Sequence edits to a nanobody modelled against Enhancer of rudimentary homolog

Target, Enhancer of rudimentary homolog: MSHTILLVQPTKRPEGRTYADYESVNECMEGVCKMYEEHLKRMNPNSPSITYDISQLFDFVDDLADLSCLVYRADTQTYQPYNKDWIKEKIYVLLRRQAQQAGK

Starting nanobody: QVQLVESGGGSVQAGGSLRLSCAASGYTDSTYAIAWFRQAPGKGDERVAVIELEDGSTNYADSVKGRFTISQDNAKNTVYLQMNSLKPEDTALYYCASYVLVRYVLLPDNWGQGTQVTVSS

This is the structural model for those sequences.
């Protein structure tokens, strides 16, 4: 379990900066997916369901002015920062793992 | 793992037809859809057709609607792309990809190597 802090800047305006914290990297990555899903629900309030291609999520992440996370490292007792590209890769890895487990 | 092997590419005159095949093996219960993509020289990838495996629902890019038909043969684990009324701008490397659905996310799972289609005027 690595305490993880997600840092979000939706637009170039720094007043919109926010954060959330999670008990693990995987929960943080699920949180990024949920952030996009809430965006889709706001844009499509009359839709009975949502599904999306992962490329749409990645485009959404790219359009954010900034997205990064801080992951606690117990061995150094410090937080390691990671950028958008790392976050996108970790989301992909998480989803692939979940897909393999569901195929059983 | 899902493995995908395309076939049926070749050269054809404008107005002609070709049928591409995507032979799939190793489907899992999580395999949700098969799509056909194409990549023309100097252009990005375009998803031209998608078929959802369970109910047979299809979707097409505007550029190919009415000319291309995606279909499946579940007994052979093969997805087809019937391409009619071909135009020189349909010239591309055509490849298929599998999708899985995780929660709400369509995730590409695997890709084929592709088959070349060349349409001459």
């Amino acid at each position: 379990m690595s305490h993880t802090i997600l840092l979000v800047q939706p637009t170039k305006r720094p007043e919109g900066r926010t954060y959330a914290d999670y008990e693990s990297v995987n929960e943080c990555m699920e949180g990024v997916c949920k952030m996009y899903e809430e965006h889709l629900k706001r844009m499509n309030p009359n839709s009975p369901s949502i599904t999306y291609d992962i490329s749409q999520l990645f485009d959404f992440v790219d359009d954010l002015a900034d997205l990064s996370c801080l992951v606690y490292r117990a061995d150094t007792q410090t937080y390691q920062p990671y950028n958008k590209d790392w976050i996108k890769e970790k989301i992909y890895v998480l989803l692939r793992r979940q897909a393999q487990q569901a195929g059983k | 793992q899902v493995q995908l092997v395309e076939s049926g590419g070749g050269s054809v005159q404008a107005g002609g037809s070709l049928r591409l095949s995507c032979a799939a093996s190793g489907y899992t219960d999580s395999t949700y859809a098969i799509a056909w993509f194409r990549q023309a020289p100097g252009k990005g990838d375009e998803r031209v057709a998608v078929i959802e495996l369970e109910d047979g629902s299809t979707n097409y890019a505007d550029s190919v609607k009415g000319r291309f038909t995606i279909s499946q043969d579940n007994a052979k684990n093969t997805v087809y792309l019937q391409m009619n009324s071909l135009k020189p701008e349909d010239t591309a490397l055509y490849y298929c990809a599998s999708y899985v659905l995780v929660r709400y996310v369509l995730l590409p799972d695997n890709w084929g190597q592709g088959t070349q289609v060349t349409v001459s005027s």

The site comprises a target loop spanning I50 to D53 and neighbouring helical residues, including I54, Y92, L95, R96, Q98 and A99. The nanobody approaches mainly through CDR3, whose Y104 and L106 form backbone hydrogen bonds with target Y52 and I54, while framework R47 makes a salt bridge with target D53. Numbering is sequential along each chain and follows no antibody scheme.

All structures and outcomes here are computed predictions, and none has been measured. Each variant is built on and compared with the reference, the best design up to that point.

Variant 1 changes L to V at position 106 in CDR3 and is a far better predicted binder than the start. Valine keeps the backbone hydrogen bonds to target Y52 and I54 but lacks leucine's packing against Y52. The contacts alone do not explain the gain, although a beta-branched residue may suit this extended, strand-like pairing. Variant 1 becomes the reference.

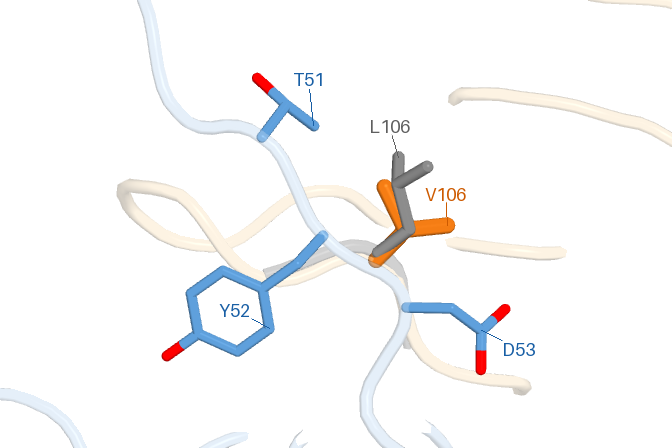
L to V at position 106 near target T51, Y52 and D53, with the old side chain gray, the new one orange and target residues blue. In every panel, a dashed line is a polar contact in that particular model; a bond that most other predictions lack is treated as absent in the text.

Variant 2 combines T to L at position 28 in CDR1 with L to Y at position 107 in CDR3, and it underperforms by a wide margin in silico. In the reference, binder T28 touches target G103, and L107 nestles among target I54, Y92, L95 and R96. The variant cannot be placed reliably. Tyrosine may be too bulky for that largely nonpolar patch, but the edits are not separated.

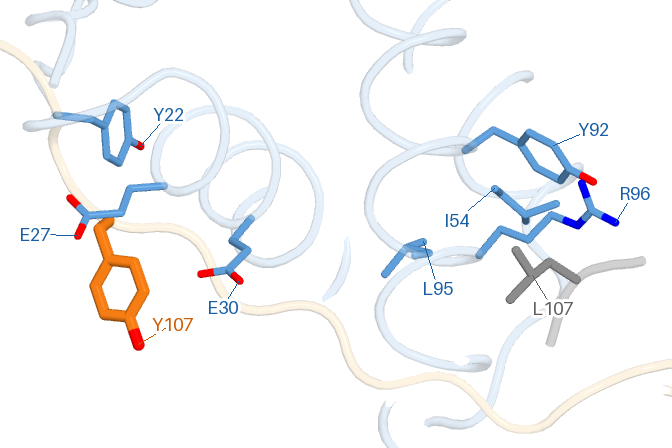
L to Y at position 107, laid onto the earlier pose, with target residues including I54, Y92, L95 and R96.

Variant 3, D to Q at position 109 in CDR3, leaves predicted binding about level, and the reference stands. Glutamine gives up the salt bridge to target R96 but retains the backbone hydrogen bond to it, and binder V106 now rests against target Y52. The negative charge appears dispensable in this background.

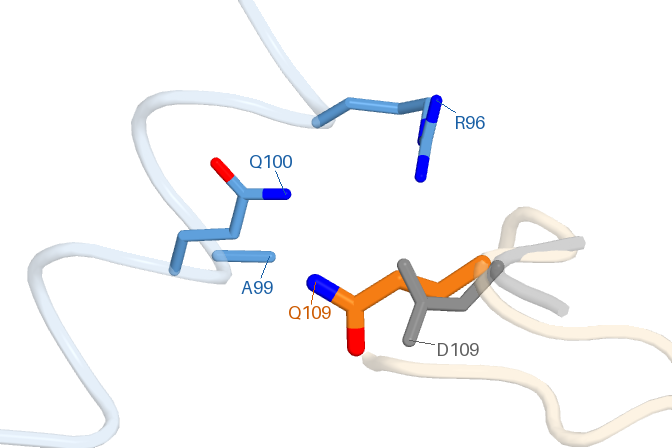
D to Q at position 109, with target R96, A99 and Q100.

Variant 4 carries S to M at position 30, V to D at 106, L to M at 107 and P to Y at 108. It is much less likely to bind, by the model, and has no dependable pose. In the reference, binder S30 hydrogen bonds to the backbone of target A99, and P108 lies against target Y92 and bonds to it through the backbone. Rewriting positions 106 to 108 together plausibly disturbs both the strand pairing and the helix contacts.

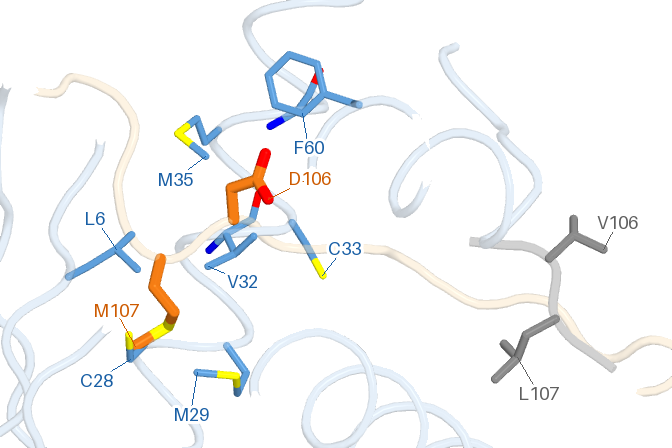
L to M at position 107 and V to D at 106, laid onto the earlier pose, with target residues including M29, V32, M35 and Y36.

Variant 5, S to P at position 30 in CDR1, is a poorer predicted binder. Proline has no hydroxyl to donate to the backbone of target A99 and instead leans on target G103. Binder T28 loses G103 and V100 loses A99, while V106 picks up target Y52. The missing hydrogen bond or a stiffer CDR1 could account for the decline.

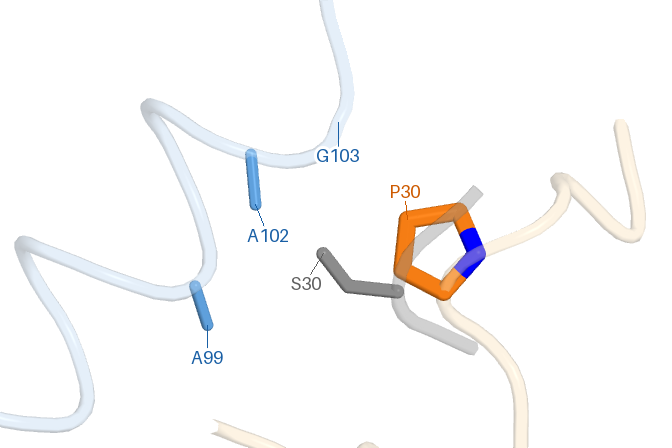
S to P at position 30, with target A99, A102 and G103.

Variant 6 pairs Y to D at position 32 in CDR1 with V to W at position 106, and it outperforms the reference in silico. Binder Y32 has no stable contact, whereas D32 forms a salt bridge with the target's C-terminal K104, against which binder S30 and V100 also settle. W106 preserves the backbone pairing, lays its ring on target T51 and Y52, and hydrogen bonds to T51. Binder L101 also reaches T51, while contacts of T28, V100 and V102 with target G103, A99 and L95, respectively, lapse. Either the charge pair or the broader ring could supply the gain, and both carry forward in the new reference.

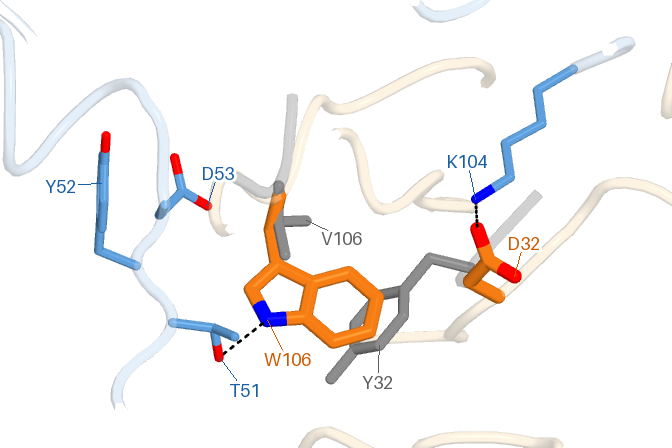
V to W at position 106 and Y to D at 32, with target T51, Y52, D53 and K104.

Variant 7 changes L to E at position 107 and underperforms severely in silico. Leucine sits against target I54 and L95 in the reference, and with glutamate no reliable complex emerges. This single edit suggests that the patch needs a hydrophobic partner, since burying a carboxylate there would be costly even with target R96 nearby.

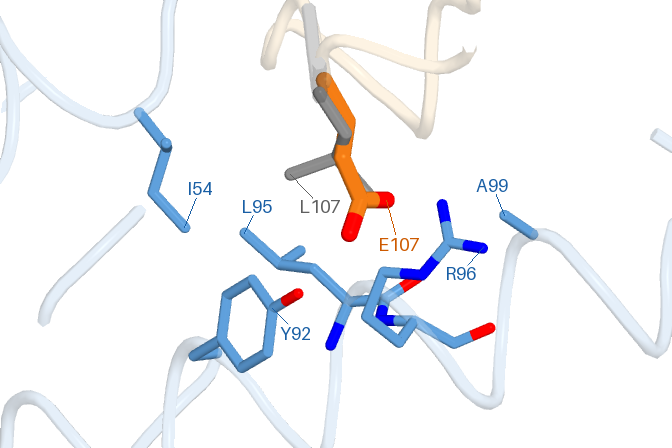
L to E at position 107, with target I54, Y92, L95, R96 and A99.

Variant 8 introduces Y to L at position 27, R to Y at 103, Y to S at 104 and D to W at 109. It is a much poorer predicted binder. Position 27 has no steady contact either way, and binder S104 retains both the backbone bond and the packing with target Y52. Binder Y103 leans on target Q98, which R103 only grazes, while V102 loses Q98 and L107 gains target Y92. W109 exchanges the salt bridge with target R96 for packing on R96, A99 and Q100. These shifts do not readily explain so large a drop.

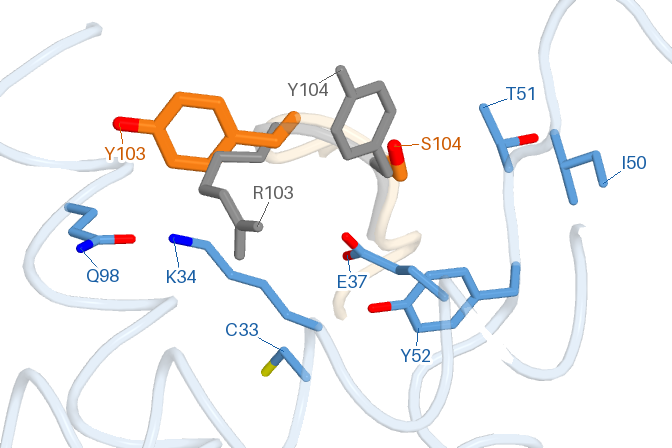
Y to S at position 104 and R to Y at 103, with target residues including E37, Y52 and Q98.

Variant 9 has D to L at position 32, V to P at 102, Y to K at 104 and L to F at 107. By the model it is far less likely to bind, and its placement is uncertain. Leucine cannot replace the salt bridge to target K104, and proline may reshape CDR3 where V102 meets target Q98 and A99. The side chains facing target Y52 and the I54/L95 patch change too, so no single cause can be assigned.

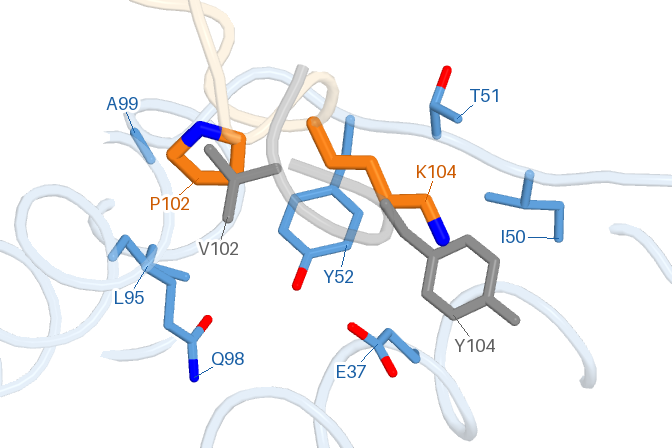
Y to K at position 104 and V to P at 102, laid onto the earlier pose, with target residues including Y52, Q98 and A99.

Variant 10 makes four CDR3 edits, R to W at position 103, Y to K at 104, V to T at 105 and L to Y at 107, and falls far below the reference in silico. The nanobody adopts a different pose. Its W103 lies on target E30, G31 and K34, its K104 meets target D21 and Y22, and its Y107 meets target P10 and M35. T105 makes only glancing contacts, whereas V105 fits against target Y52, I54 and L95. Adding hydroxyls at both 105 and 107 may make the original hydrophobic site less attractive.

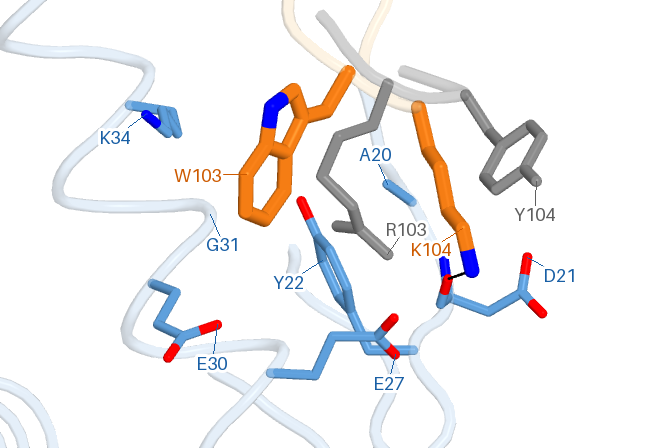
Y to K at position 104 and R to W at 103, with the old binder laid onto the new pose near target D21, Y22, E30 and K34.

Variant 11 combines T to I at position 31, E to I at 52, E to S at 54 and Y to G at 104, and is a better predicted binder. The first three positions, in CDR1 and CDR2, have no lasting target contact before or after. Glycine gives up tyrosine's packing on target Y52 but keeps the backbone bond. Binder L101 and W106 release target T51, while L107 gains target Y92, and P108 packs against target I54 and bonds through its backbone to Y92. Glycine may let CDR3 settle toward the helix, though the other edits, which include removing two negative charges, could contribute. All four enter the reference.

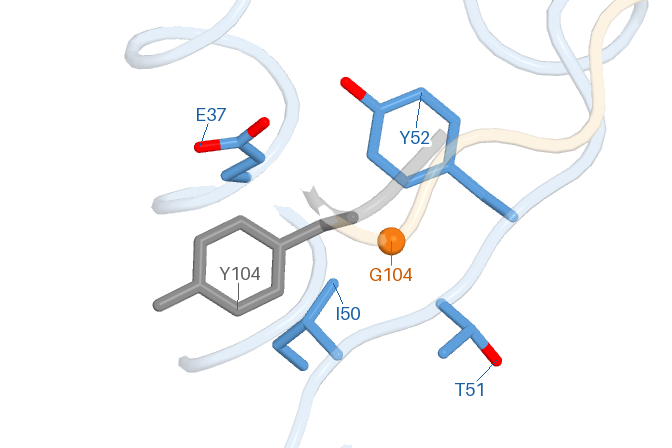
Y to G at position 104, with target E37, I50, T51 and Y52.

Variant 12, with L to K at position 101 and G to Y at 104, underperforms in silico. Binder K101 keeps the backbone hydrogen bond to target K104, and the restored tyrosine adds packing on target E37, I50 and Y52. The extra contact brings no net benefit. Either the lost glycine flexibility or a positive charge near the target's lysine may be responsible.

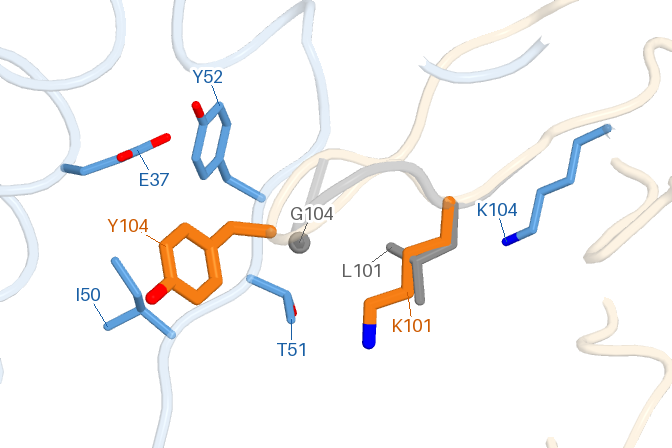
G to Y at position 104 and L to K at 101, with target E37, I50, T51, Y52 and K104.

Variant 13 changes W to L at position 106 and is less likely to bind, by the model. The backbone pairing survives, but leucine touches target T51 instead of covering Y52 and D53. Binder Y99 gains a hydrogen bond to target D53, yet L107 loses target Y92 and P108 loses both I54 and Y92. Tryptophan therefore seems to help seat the residues that follow it.

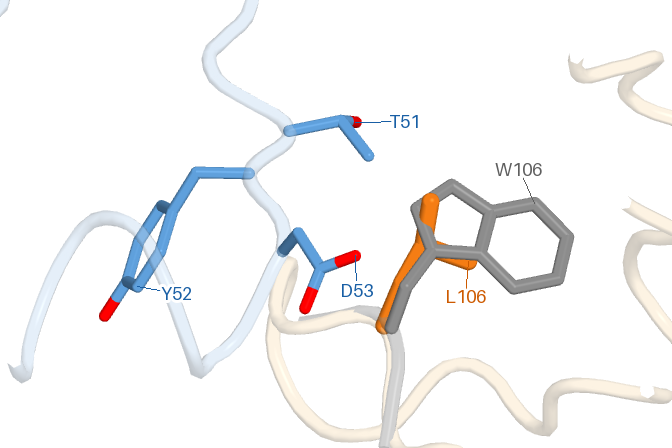
W to L at position 106, with target T51, Y52 and D53.

Variant 14 joins D to S at position 32 with Y to R at 99, and is a markedly poorer predicted binder. Serine forfeits the salt bridge to target K104, and binder S30 and V100 lose that residue too. R99 forms a salt bridge with target D53, which Y99 only brushes, but framework R47 loses its own. The new charge pair thus appears merely to replace an existing one while the hold on the target's C terminus loosens.

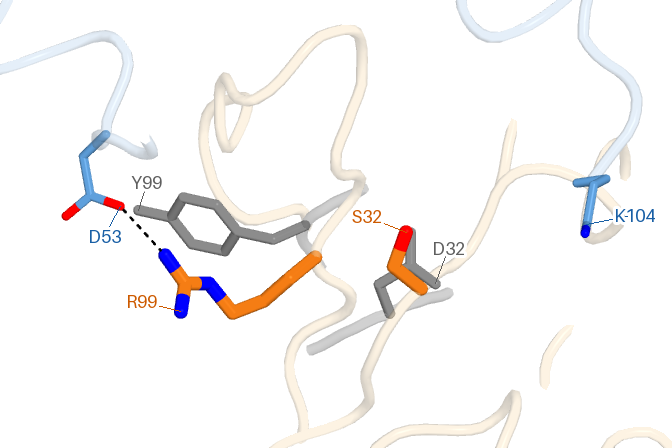
Y to R at position 99 and D to S at 32, with target D53 and K104.

Variant 15 carries Y to I at position 99, R to D at 103, L to M at 107 and D to I at 109, and it underperforms heavily in silico. Binder I99 has no steady contact, and D103 lacks the hydrogen bond that R103 makes to target Q98 in this reference. M107 reaches the same residues as leucine, though P108 slips off target I54. I109 replaces the salt bridge to target R96 with packing and a backbone bond. Several modest losses may add up.

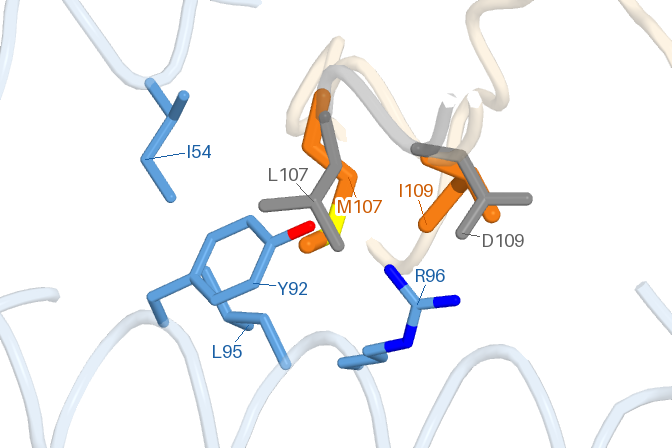
L to M at position 107 and D to I at 109, with target I54, Y92, L95 and R96.

Variant 16, with L to W at position 101 and G to Y at 104, is a poorer predicted binder. Binder W101 keeps the backbone bond to target K104 and adds packing on T51. Tyrosine again contacts target E37, I50 and Y52, and also bonds through its backbone to T51, but binder W106 loses target Y52. The shared decline with variant 12 points toward glycine being preferred at 104, although both variants also replace L101.

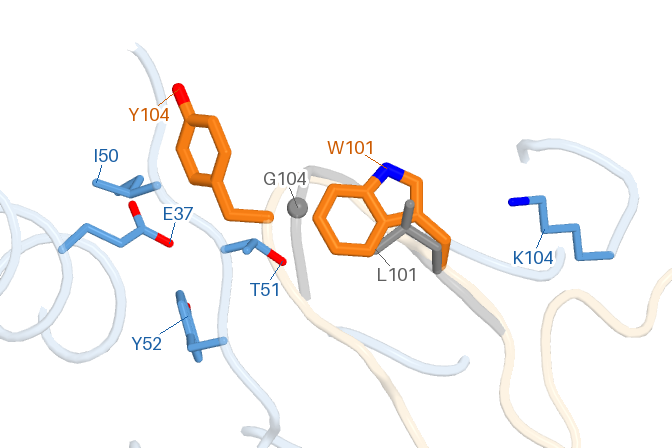
G to Y at position 104 and L to W at 101, with target E37, I50, T51, Y52 and K104.

Variant 17 introduces Y to S at position 99, L to I at 101, G to R at 104 and P to A at 108. It is far less likely to bind, by the model. Binder S99 no longer skims target D53, and I101 preserves the backbone bond to target K104. Binder R104 packs against target E37, T51 and Y52 and hydrogen bonds to the backbone of P48 and I50. However, A108 lacks proline's contacts with target I54 and Y92, and L107 also loses Y92. The gains on the loop apparently fail to offset the losses on the helices.

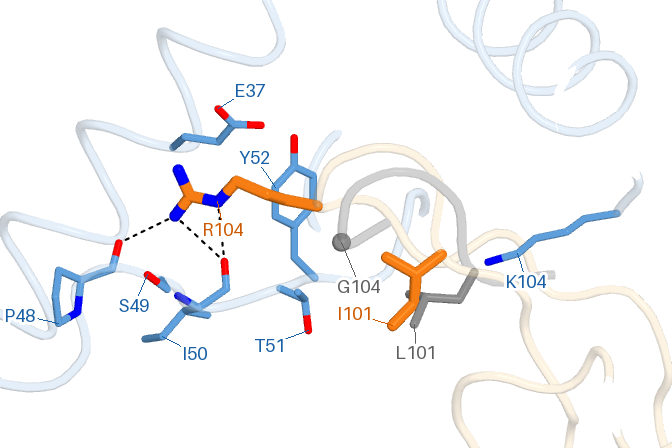
G to R at position 104 and L to I at 101, with target residues including E37, P48, I50, Y52 and K104.

The best design overall is variant 11, a far better predicted binder than the start, with a confidently modelled interface. It differs from the start by T to I at position 31, Y to D at 32, E to I at 52, E to S at 54, Y to G at 104 and L to W at 106.

Final nanobody: QVQLVESGGGSVQAGGSLRLSCAASGYTDSIDAIAWFRQAPGKGDERVAVIILSDGSTNYADSVKGRFTISQDNAKNTVYLQMNSLKPEDTALYYCASYVLVRGVWLPDNWGQGTQVTVSS

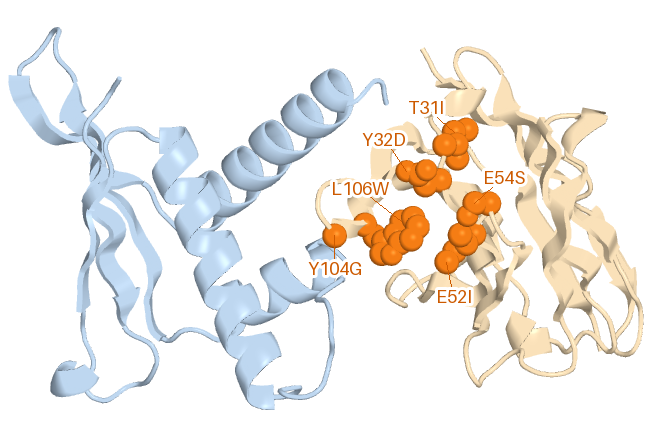
The final complex, with the target pale blue, the binder pale orange and side chains that differ from the start as orange spheres.

The predictions favor a CDR3 whose backbone at positions 104 and 106 pairs with target Y52 and I54, and whose hydrophobic V105, L107 and P108 cover the surface formed by target Y52, I54, Y92 and L95. Leucine at 107 is the firmest preference: every variant replacing it fares far worse, although only glutamate is tested alone. At 106, tryptophan and valine each surpass leucine in their respective backgrounds. Glycine appears to suit 104, but it is never isolated from other edits.

Around this core, the model favors an acidic residue at binder position 32 for target K104 and an intact pairing of framework R47 with target D53, both inferred from combined edits. Binder V102 and R103 meet target Q98, and position 109 beside target R96 accepts aspartate or, in an earlier background, glutamine. The predictions argue against charge at 107 and proline at 30, and more tentatively against aromatic rings at 107, arginine at 99 and bulky side chains at 104, whose added contacts need not improve predicted binding.